# Replacements in a nanobody against NIF3

The target was NGG1p interacting factor NIF3 from the Cyanobacteriota/Melainabacteria group, possibly a single domain of it.

Target sequence: MTKQRNYKLVVFVPQSHLELVRIALCKAGAGQIGKKYDNCTFMSPGIGTFQPLKGVKPFLGRQGKIERVGEARLETIVPANKIKKIIAAMKKVHPYEEAAYDVYKLENY

The site comprised target helix residues E19, L20, I23, A24, K27, K91, K92 and V93, with loop residues S16, H17, H94 and P95. The binder was a 113-residue nanobody, numbered sequentially along its chain.

Starting sequence: QVQLVESGGGLVQPGRSLRLSCAASGYISDDDLMAWYRQAPGKQRELVASILLGSATYYADSVKGRFTISRDNGKNTVYLQMNSLKPEDTAVYYCNVNSKSYWGQGTQVTVSS

In silico complex, binder last:
Amino acid sequence: MTKQRNYKLVVFVPQSHLELVRIALCKAGAGQIGKKYDNCTFMSPGIGTFQPLKGVKPFLGRQGKIERVGEARLETIVPANKIKKIIAAMKKVHPYEEAAYDVYKLENY
Amino acid sequence: QVQLVESGGGLVQPGRSLRLSCAASGYISDDDLMAWYRQAPGKQRELVASILLGSATYYADSVKGRFTISRDNGKNTVYLQMNSLKPEDTAVYYCNVNSKSYWGQGTQVTVSS
């Protein structure tokens, strides 16, 4: 029996879009554990920082100023064969031009 | 490619209602996020309301209980019912699909005595 390879997807998302992004990820196939649990995510509140550079029209903030924004670290498990679909679904909903997200390979134990 | 056309804006007295409509041309699926934003002069554009899958909604605190977003089944149209309008609701209202991807040209709402 071959186990499906999984990734950890981490998305940094402002509170205004947190629930919308969560729904989009899980609808696209994220957050399934052992075919027994669905919609499995974890959220941690936090403060993101960024500084828009010259020539950027940011969703938040001003050019050249360090901004602080309340946001969540939203993380979930993702099957490897769905990672592209899930990332695309996230980007449709995420408010930033360049969404901050990371993909980590998970070991199978 | 999607084009968005807003309508329904106007000048109204405080306490009155308006219904905004946004018609989308092109392909819009149920998985697309449809939203209303607004921008008052000298202020940043802010999210007012959004709807995903026809049922998952978000409302800004300033409009909760007064505004209702909805999407017409079988049509590419999203609505914003705005009740109990206040002068603070004065802004250009923009329709949006997929957060940053597609924007309409806006419709002016002015709430003034």
């Amino acid at each position: 029996m071959t186990k499906q390879r999984n990734y950890k997807l981490v998305v940094f998302v402002p509170q205004s879009h947190l629930e919308l992004v969560r729904i989009a990820l899980c609808k696209a196939g994220a957050g399934q554990i052992g075919k027994k649990y669905d919609n499995c995510t974890f959220m941690s509140p936090g403060i993101g920082t960024f500084q828009p550079l010259k020539g950027v029209k940011p969703f938040l903030g001003r050019q050249g100023k360090i901004e602080r924004v309340g946001e969540a670290r939203l993380e979930t498990i993702v099957p490897a064969n769905k990672i592209k679909k899930i990332i695309a679904a996230m980007k449709k909903v995420h408010p930033y031009e360049e969404a901050a997200y990371d993909v980590y390979k998970l070991e199978n134990y | 490619q999607v084009q968005l056309v807003e309508s329904g804006g106007g000048l109204v007295q405080p306490g009155r209602s308006l219904r905004l409509s946004c018609a989308a041309s092109g392909y819009i699926s149920d998985d697309d996020l449809m939203a209303w934003y607004r921008q008052a002069p000298g202020k940043q554009r802010e999210l007012v309301a959004s709807i995903l899958l026809g049922s998952a909604t978000y409302y800004a605190d300033s409009v909760k209980g007064r505004f209702t977003i909805s999407r017409d089944n079988g049509k590419n149209t999203v609505y914003l019912q705005m009740n109990s309008l206040k002068p603070e609701d004065t802004a250009v209202y923009y329709c949006n699909v997929n957060s940053k991807s597609y924007w309409g040209q806006g419709t002016q709402v002015t709430v003034s005595s």

All structures and outcomes here were computed, not measured. Each mutant was made from and compared with the parent, the best design up to that point.

## L to A at position 33, L to I at position 52

The mutant's predicted grip on the target tightened greatly, and it became the parent. The starting design could not be placed reliably, but now I52 in CDR2 rested against target L20, I23 and A24, while A33 in CDR1 grazed target V93. Shrinking residue 33 may have let I52 reach this hydrophobic patch, though neither replacement was tested alone.

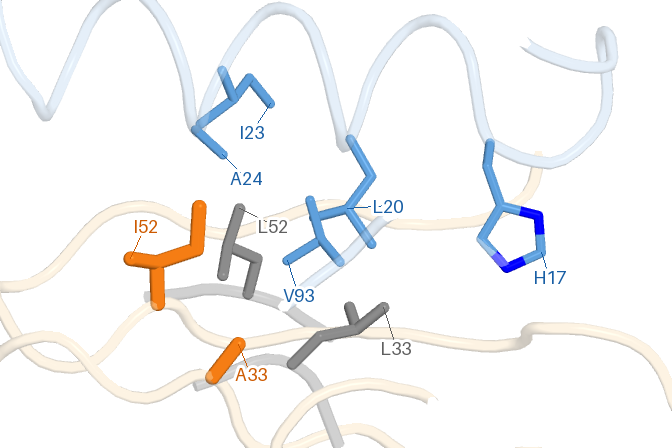
Replacements L33A and L52I near target L20, I23, A24 and V93, with old side chains gray, new ones orange and target residues blue. The close-ups each come from a single predicted structure, whose polar contacts are dashed; the text follows the consensus of the predictions, so the two can differ.

## Y to R at position 58, K to H at position 100

With these replacements, predicted binding came out far weaker than for the parent, with no dependable pose. Y58 in CDR2 had lain against target E19 and L20. K100 in CDR3 had hydrogen-bonded to the backbone of target K91 and H94 and touched target Y96 and E97. Losing either the aromatic face or lysine's reach could have been responsible.

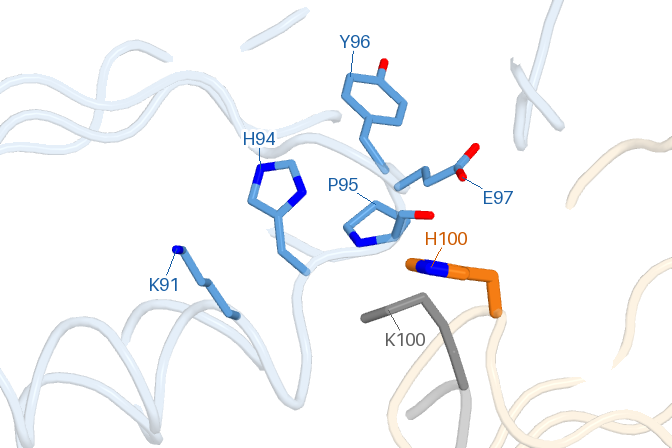
K100H near target K91, H94, Y96 and E97.

## S to D at position 55

This CDR2 replacement left the nanobody a stronger predicted binder and was carried forward. Serine had only brushed target K27, whereas aspartate formed a salt bridge with it. Pairing opposite charges was the likely source of the gain.

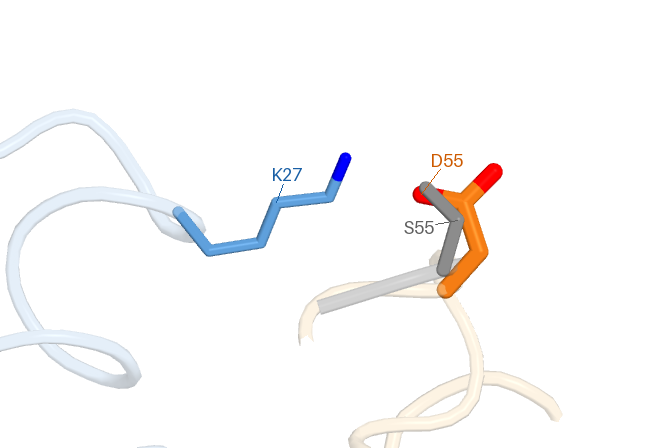
S55D beside target K27.

## D to Y at position 32, D to N at position 55

The modelled grip loosened sharply, and the mutant could not be placed reliably. In the parent, D32 in CDR1 had formed a salt bridge with target K92, and D55 with target K27. Both new residues were neutral, so the lost charge pairing was a plausible cause.

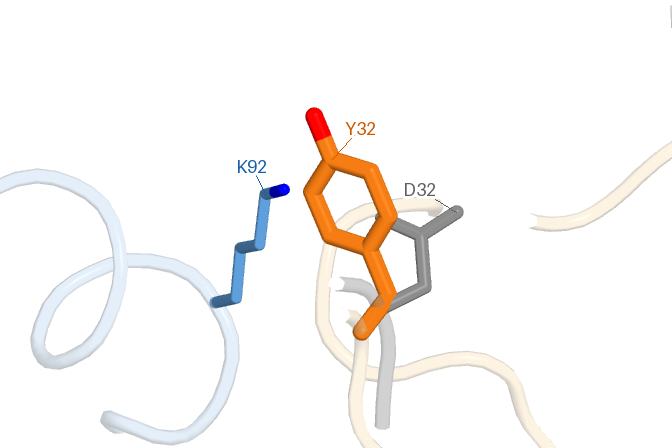
D32Y near target K92, laid onto the parent's pose.

## I to T at position 52

With threonine, computed binding came out far weaker. Isoleucine had sat against target L20, I23 and A24, but threonine only skimmed target L20, I23 and V93. Both side chains branch near the backbone, so threonine's smaller size and polar hydroxyl probably explained the poor match.

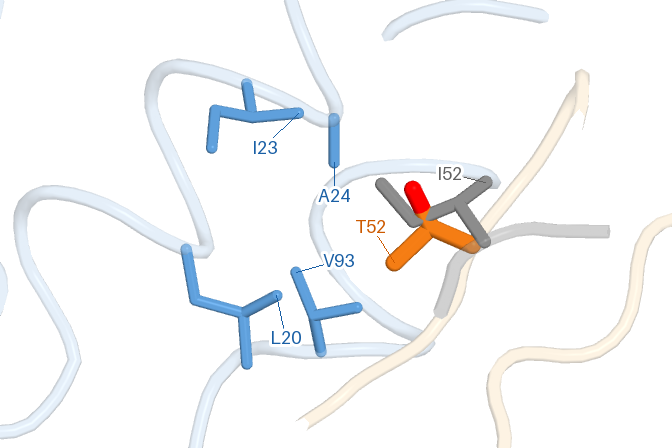
I52T near target L20, I23, A24 and V93.

## A to V at position 33, G to A at position 54

These replacements left a much weaker predicted binder with no settled pose. A33 had lightly touched target V93, and G54 in CDR2 had made no lasting contact. Valine may have crowded the interface, or alanine may have strained a turn that needed glycine's flexibility.

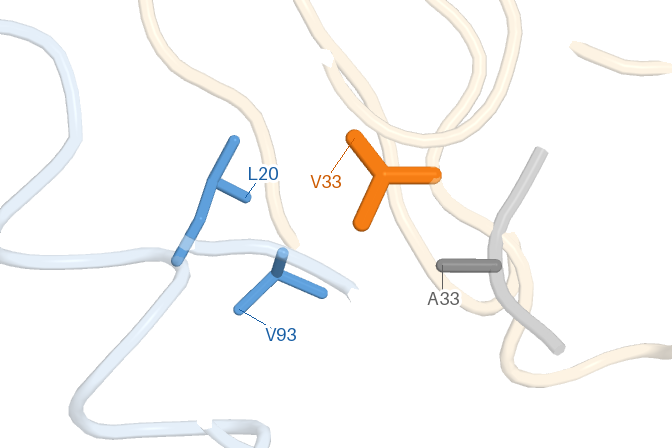
A33V near target L20 and V93.

## Y to A at position 58, S to D at position 99

The predicted grip loosened greatly, and no trustworthy pose emerged. Y58 had covered target E19, L20 and I23. S99 in CDR3 had made a backbone-to-backbone hydrogen bond with target K92, leaned on target V93 and hydrogen-bonded to the backbone of target H94. Alanine removed the ring, while aspartate may have fitted poorly so near the target's backbone.

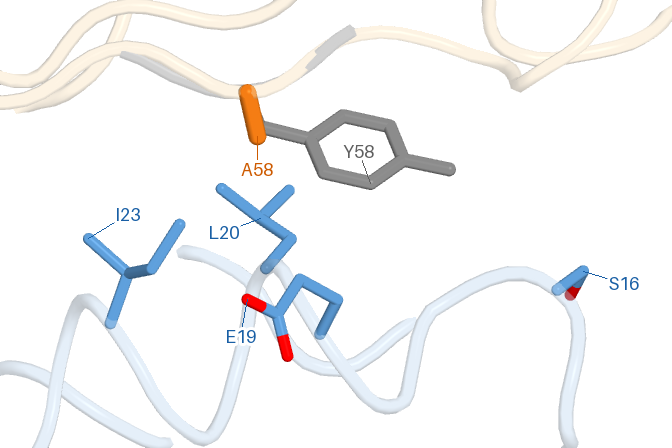
Y58A near target E19, L20 and I23, laid onto the parent's pose.

## I to L at position 52, G to E at position 54

With this pair, predicted binding came out weaker. Leucine met target L20, I23 and A24 as isoleucine had, and E54, like glycine, found no lasting partner. Binder S99 even gained a hydrogen bond to the backbone of target V93, so the contacts did not explain the decline.

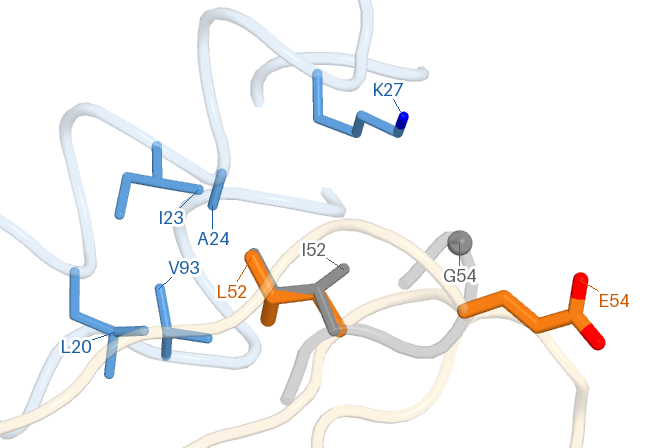
I52L and G54E near target L20, I23, A24 and K27.

## I to L at position 52, L to S at position 53

These CDR2 replacements left a stronger predicted binder, which became the parent. L52 kept the contacts with target L20, I23 and A24, and S53 grazed target K27 where leucine had made no lasting contact. The gain came even though binder D32 lost its salt bridge with target K92, and binder K100 its hydrogen bonds to target K91 and H94. Removing a possibly exposed leucine may have helped, but that replacement was not isolated.

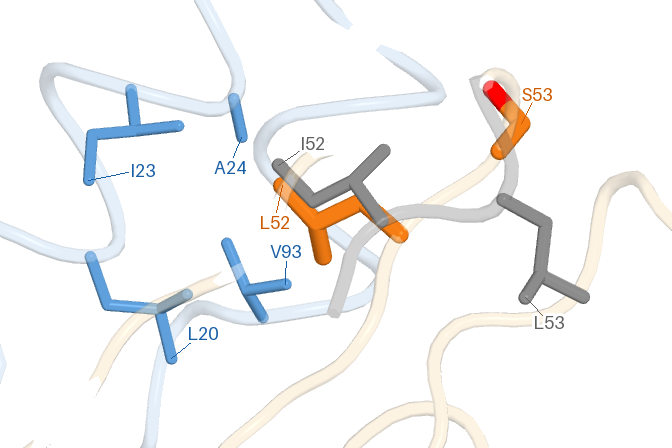
I52L and L53S near target L20, I23, A24 and V93.

## D to L at position 31

The computed grip loosened markedly, although this CDR1 residue kept its backbone hydrogen bond to target K92. Binder D32 regained its salt bridge with that lysine, while A33 lost contact with it, and the hydrogen bond from S99 to target H94 gave way to one with V93. Removing negative charge beside a lysine may have been the cost.

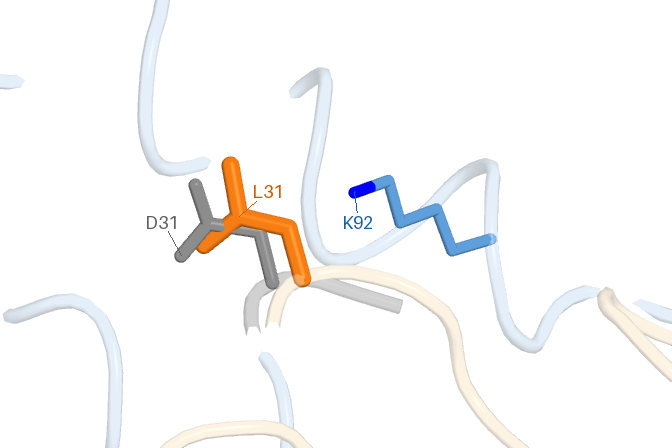
D31L beside target K92.

## L to A at position 52

With alanine, predicted binding came out far weaker, and the pose became uncertain. Leucine had spanned target L20, I23 and A24. A lone methyl group was probably too short to cover them, consistent with the threonine result.

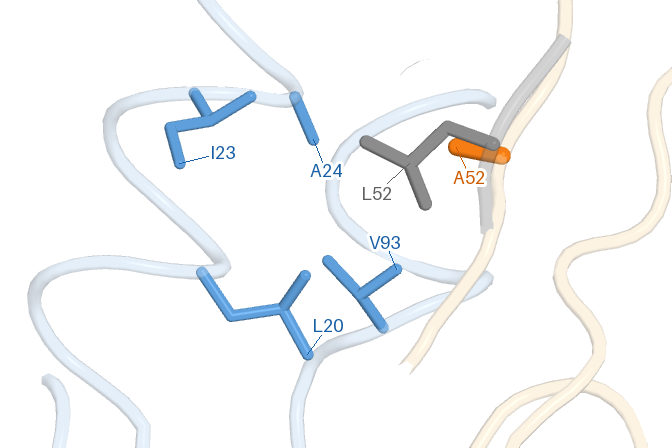
L52A near target L20, I23 and A24, laid onto the parent's pose.

## D to E at position 31

Glutamate left an about equally good predicted binder, and the parent was retained. The backbone hydrogen bond to target K92 persisted, as it had with leucine. This suggested that the negative charge mattered more than side-chain length.

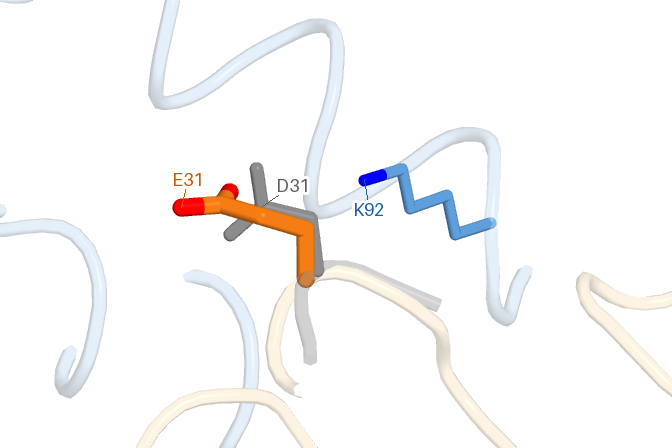
D31E beside target K92.

## D to E at position 31, Y to L at position 58

The modelled grip loosened greatly. E31 kept the backbone bond to target K92, while L58 touched target E19 and L20 but no longer reached I23. Because E31 alone had made little difference, the loss pointed to position 58, where leucine apparently could not match tyrosine's broad ring.

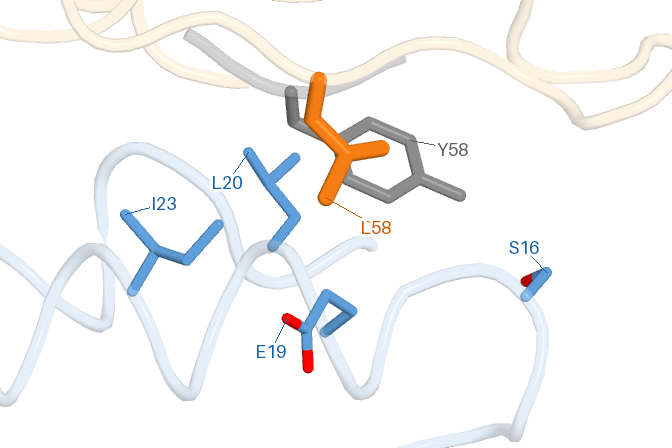
Y58L near target E19, L20 and I23.

## G to I at position 54, A to V at position 56

With these CDR2 replacements, computed binding came out far weaker. V56 lay against target K27 as alanine had, but I54 lost glycine's light touch on that lysine, and binder A33 parted from target K92. Two branched side chains may have distorted the loop.

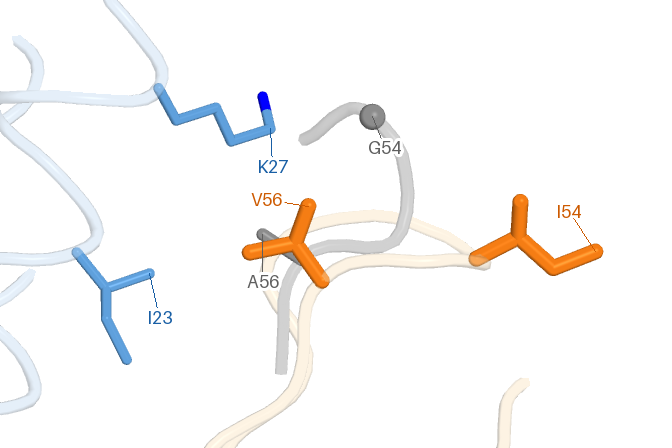
G54I and A56V near target I23 and K27.

## N to L at position 98

This CDR3 replacement left a much weaker predicted binder. Asparagine had rested on target K92, whereas leucine met target V93. Binder D32 and S99 gained contacts with K92, but D31 and A33 lost theirs, and binder L52 slipped off target I23. The hydrophobic side chain seemed to disturb the fit across all three loops.

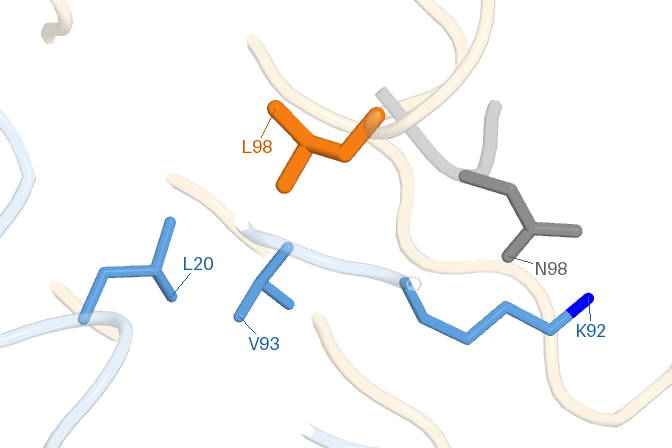
N98L near target L20, K92 and V93.

## L to M at position 52, T to S at position 57

The predicted grip loosened, and the pose shifted. M52 still met target L20, I23 and A24, while S57 in CDR2 lay against target E19 and L20, where threonine had only brushed I23. Binder D31 and D32 gained salt bridges with target K27 and K92 respectively, and A33 moved from target K92 to L20. Binder L47 left target L20, and A56 left K27. The new salt bridges apparently did not make up for the altered packing.

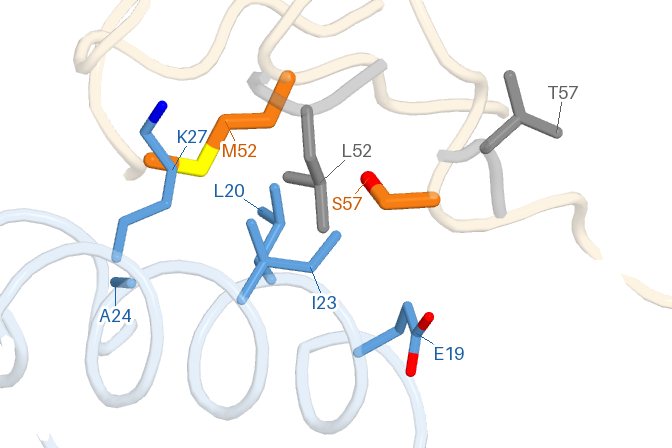
L52M and T57S near target E19, L20, I23, A24 and K27, with the parent laid onto the new pose.

## A to L at position 33, S to D at position 53

With this pair, predicted binding came out far weaker, without a reliable pose. A33 had nestled against target K92, and S53 had skimmed target K27. Aspartate might have suited that lysine, but every design with more than alanine at position 33 lacked a clear pose, which hinted at crowding there.

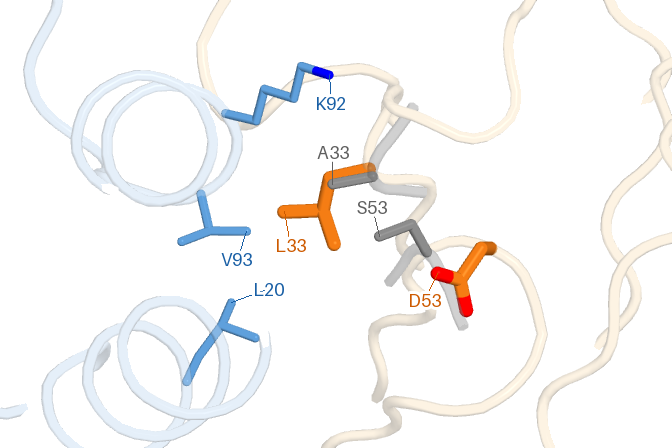
A33L and S53D near target L20, K92 and V93, laid onto the parent's pose.

## L to F at position 52, N to W at position 98

These replacements left a much weaker predicted binder that could not be placed with confidence. L52 had fitted against target L20, I23 and A24, and N98 against target K92. Either aromatic side chain may have been too bulky for its place.

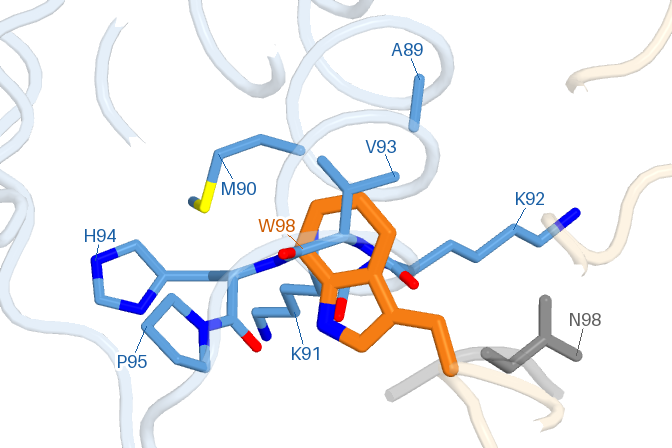
N98W near target K91, K92, V93 and H94, laid onto the parent's pose.

## The final design

The best design carried L to A at position 33, L to S at position 53 and S to D at position 55, with position 52 back at its original leucine. It was predicted to bind far better than the start, with moderate confidence in the interface.

Final sequence: QVQLVESGGGLVQPGRSLRLSCAASGYISDDDAMAWYRQAPGKQRELVASILSGDATYYADSVKGRFTISRDNGKNTVYLQMNSLKPEDTAVYYCNVNSKSYWGQGTQVTVSS

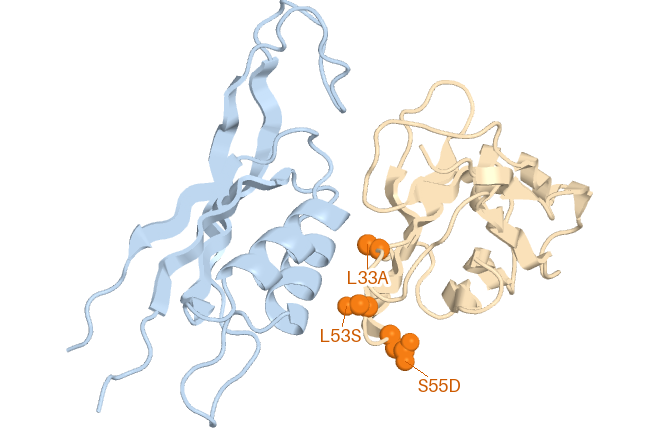
The final complex, with the target pale blue, the binder pale orange and side chains that differ from the start as orange spheres.

## What the target wanted from a binder

The predictions favored leucine or isoleucine at binder position 52, covering target L20, I23 and A24, and tyrosine at 58, across target E19, L20 and I23. Around these, binder S50 touched target L20, framework L47 touched target H17 and L20, and framework Y37 hydrogen-bonded to target H17.

Around target K92 and V93, the models favored an acidic residue at binder position 31, alanine at 33 and asparagine at 98, with S99 hydrogen-bonding to the target's backbone. Near target K27, the best design kept small residues at 53, 54 and 56. Aspartate at 55 improved predicted binding, although its salt bridge was not among the final model's main contacts.

The predictions argued against shrinking residue 52, removing the ring at 58, or placing leucine at 31 or 98. Enlarging residue 33 or replacing G54 also looked unfavorable, though both were tried only alongside other replacements.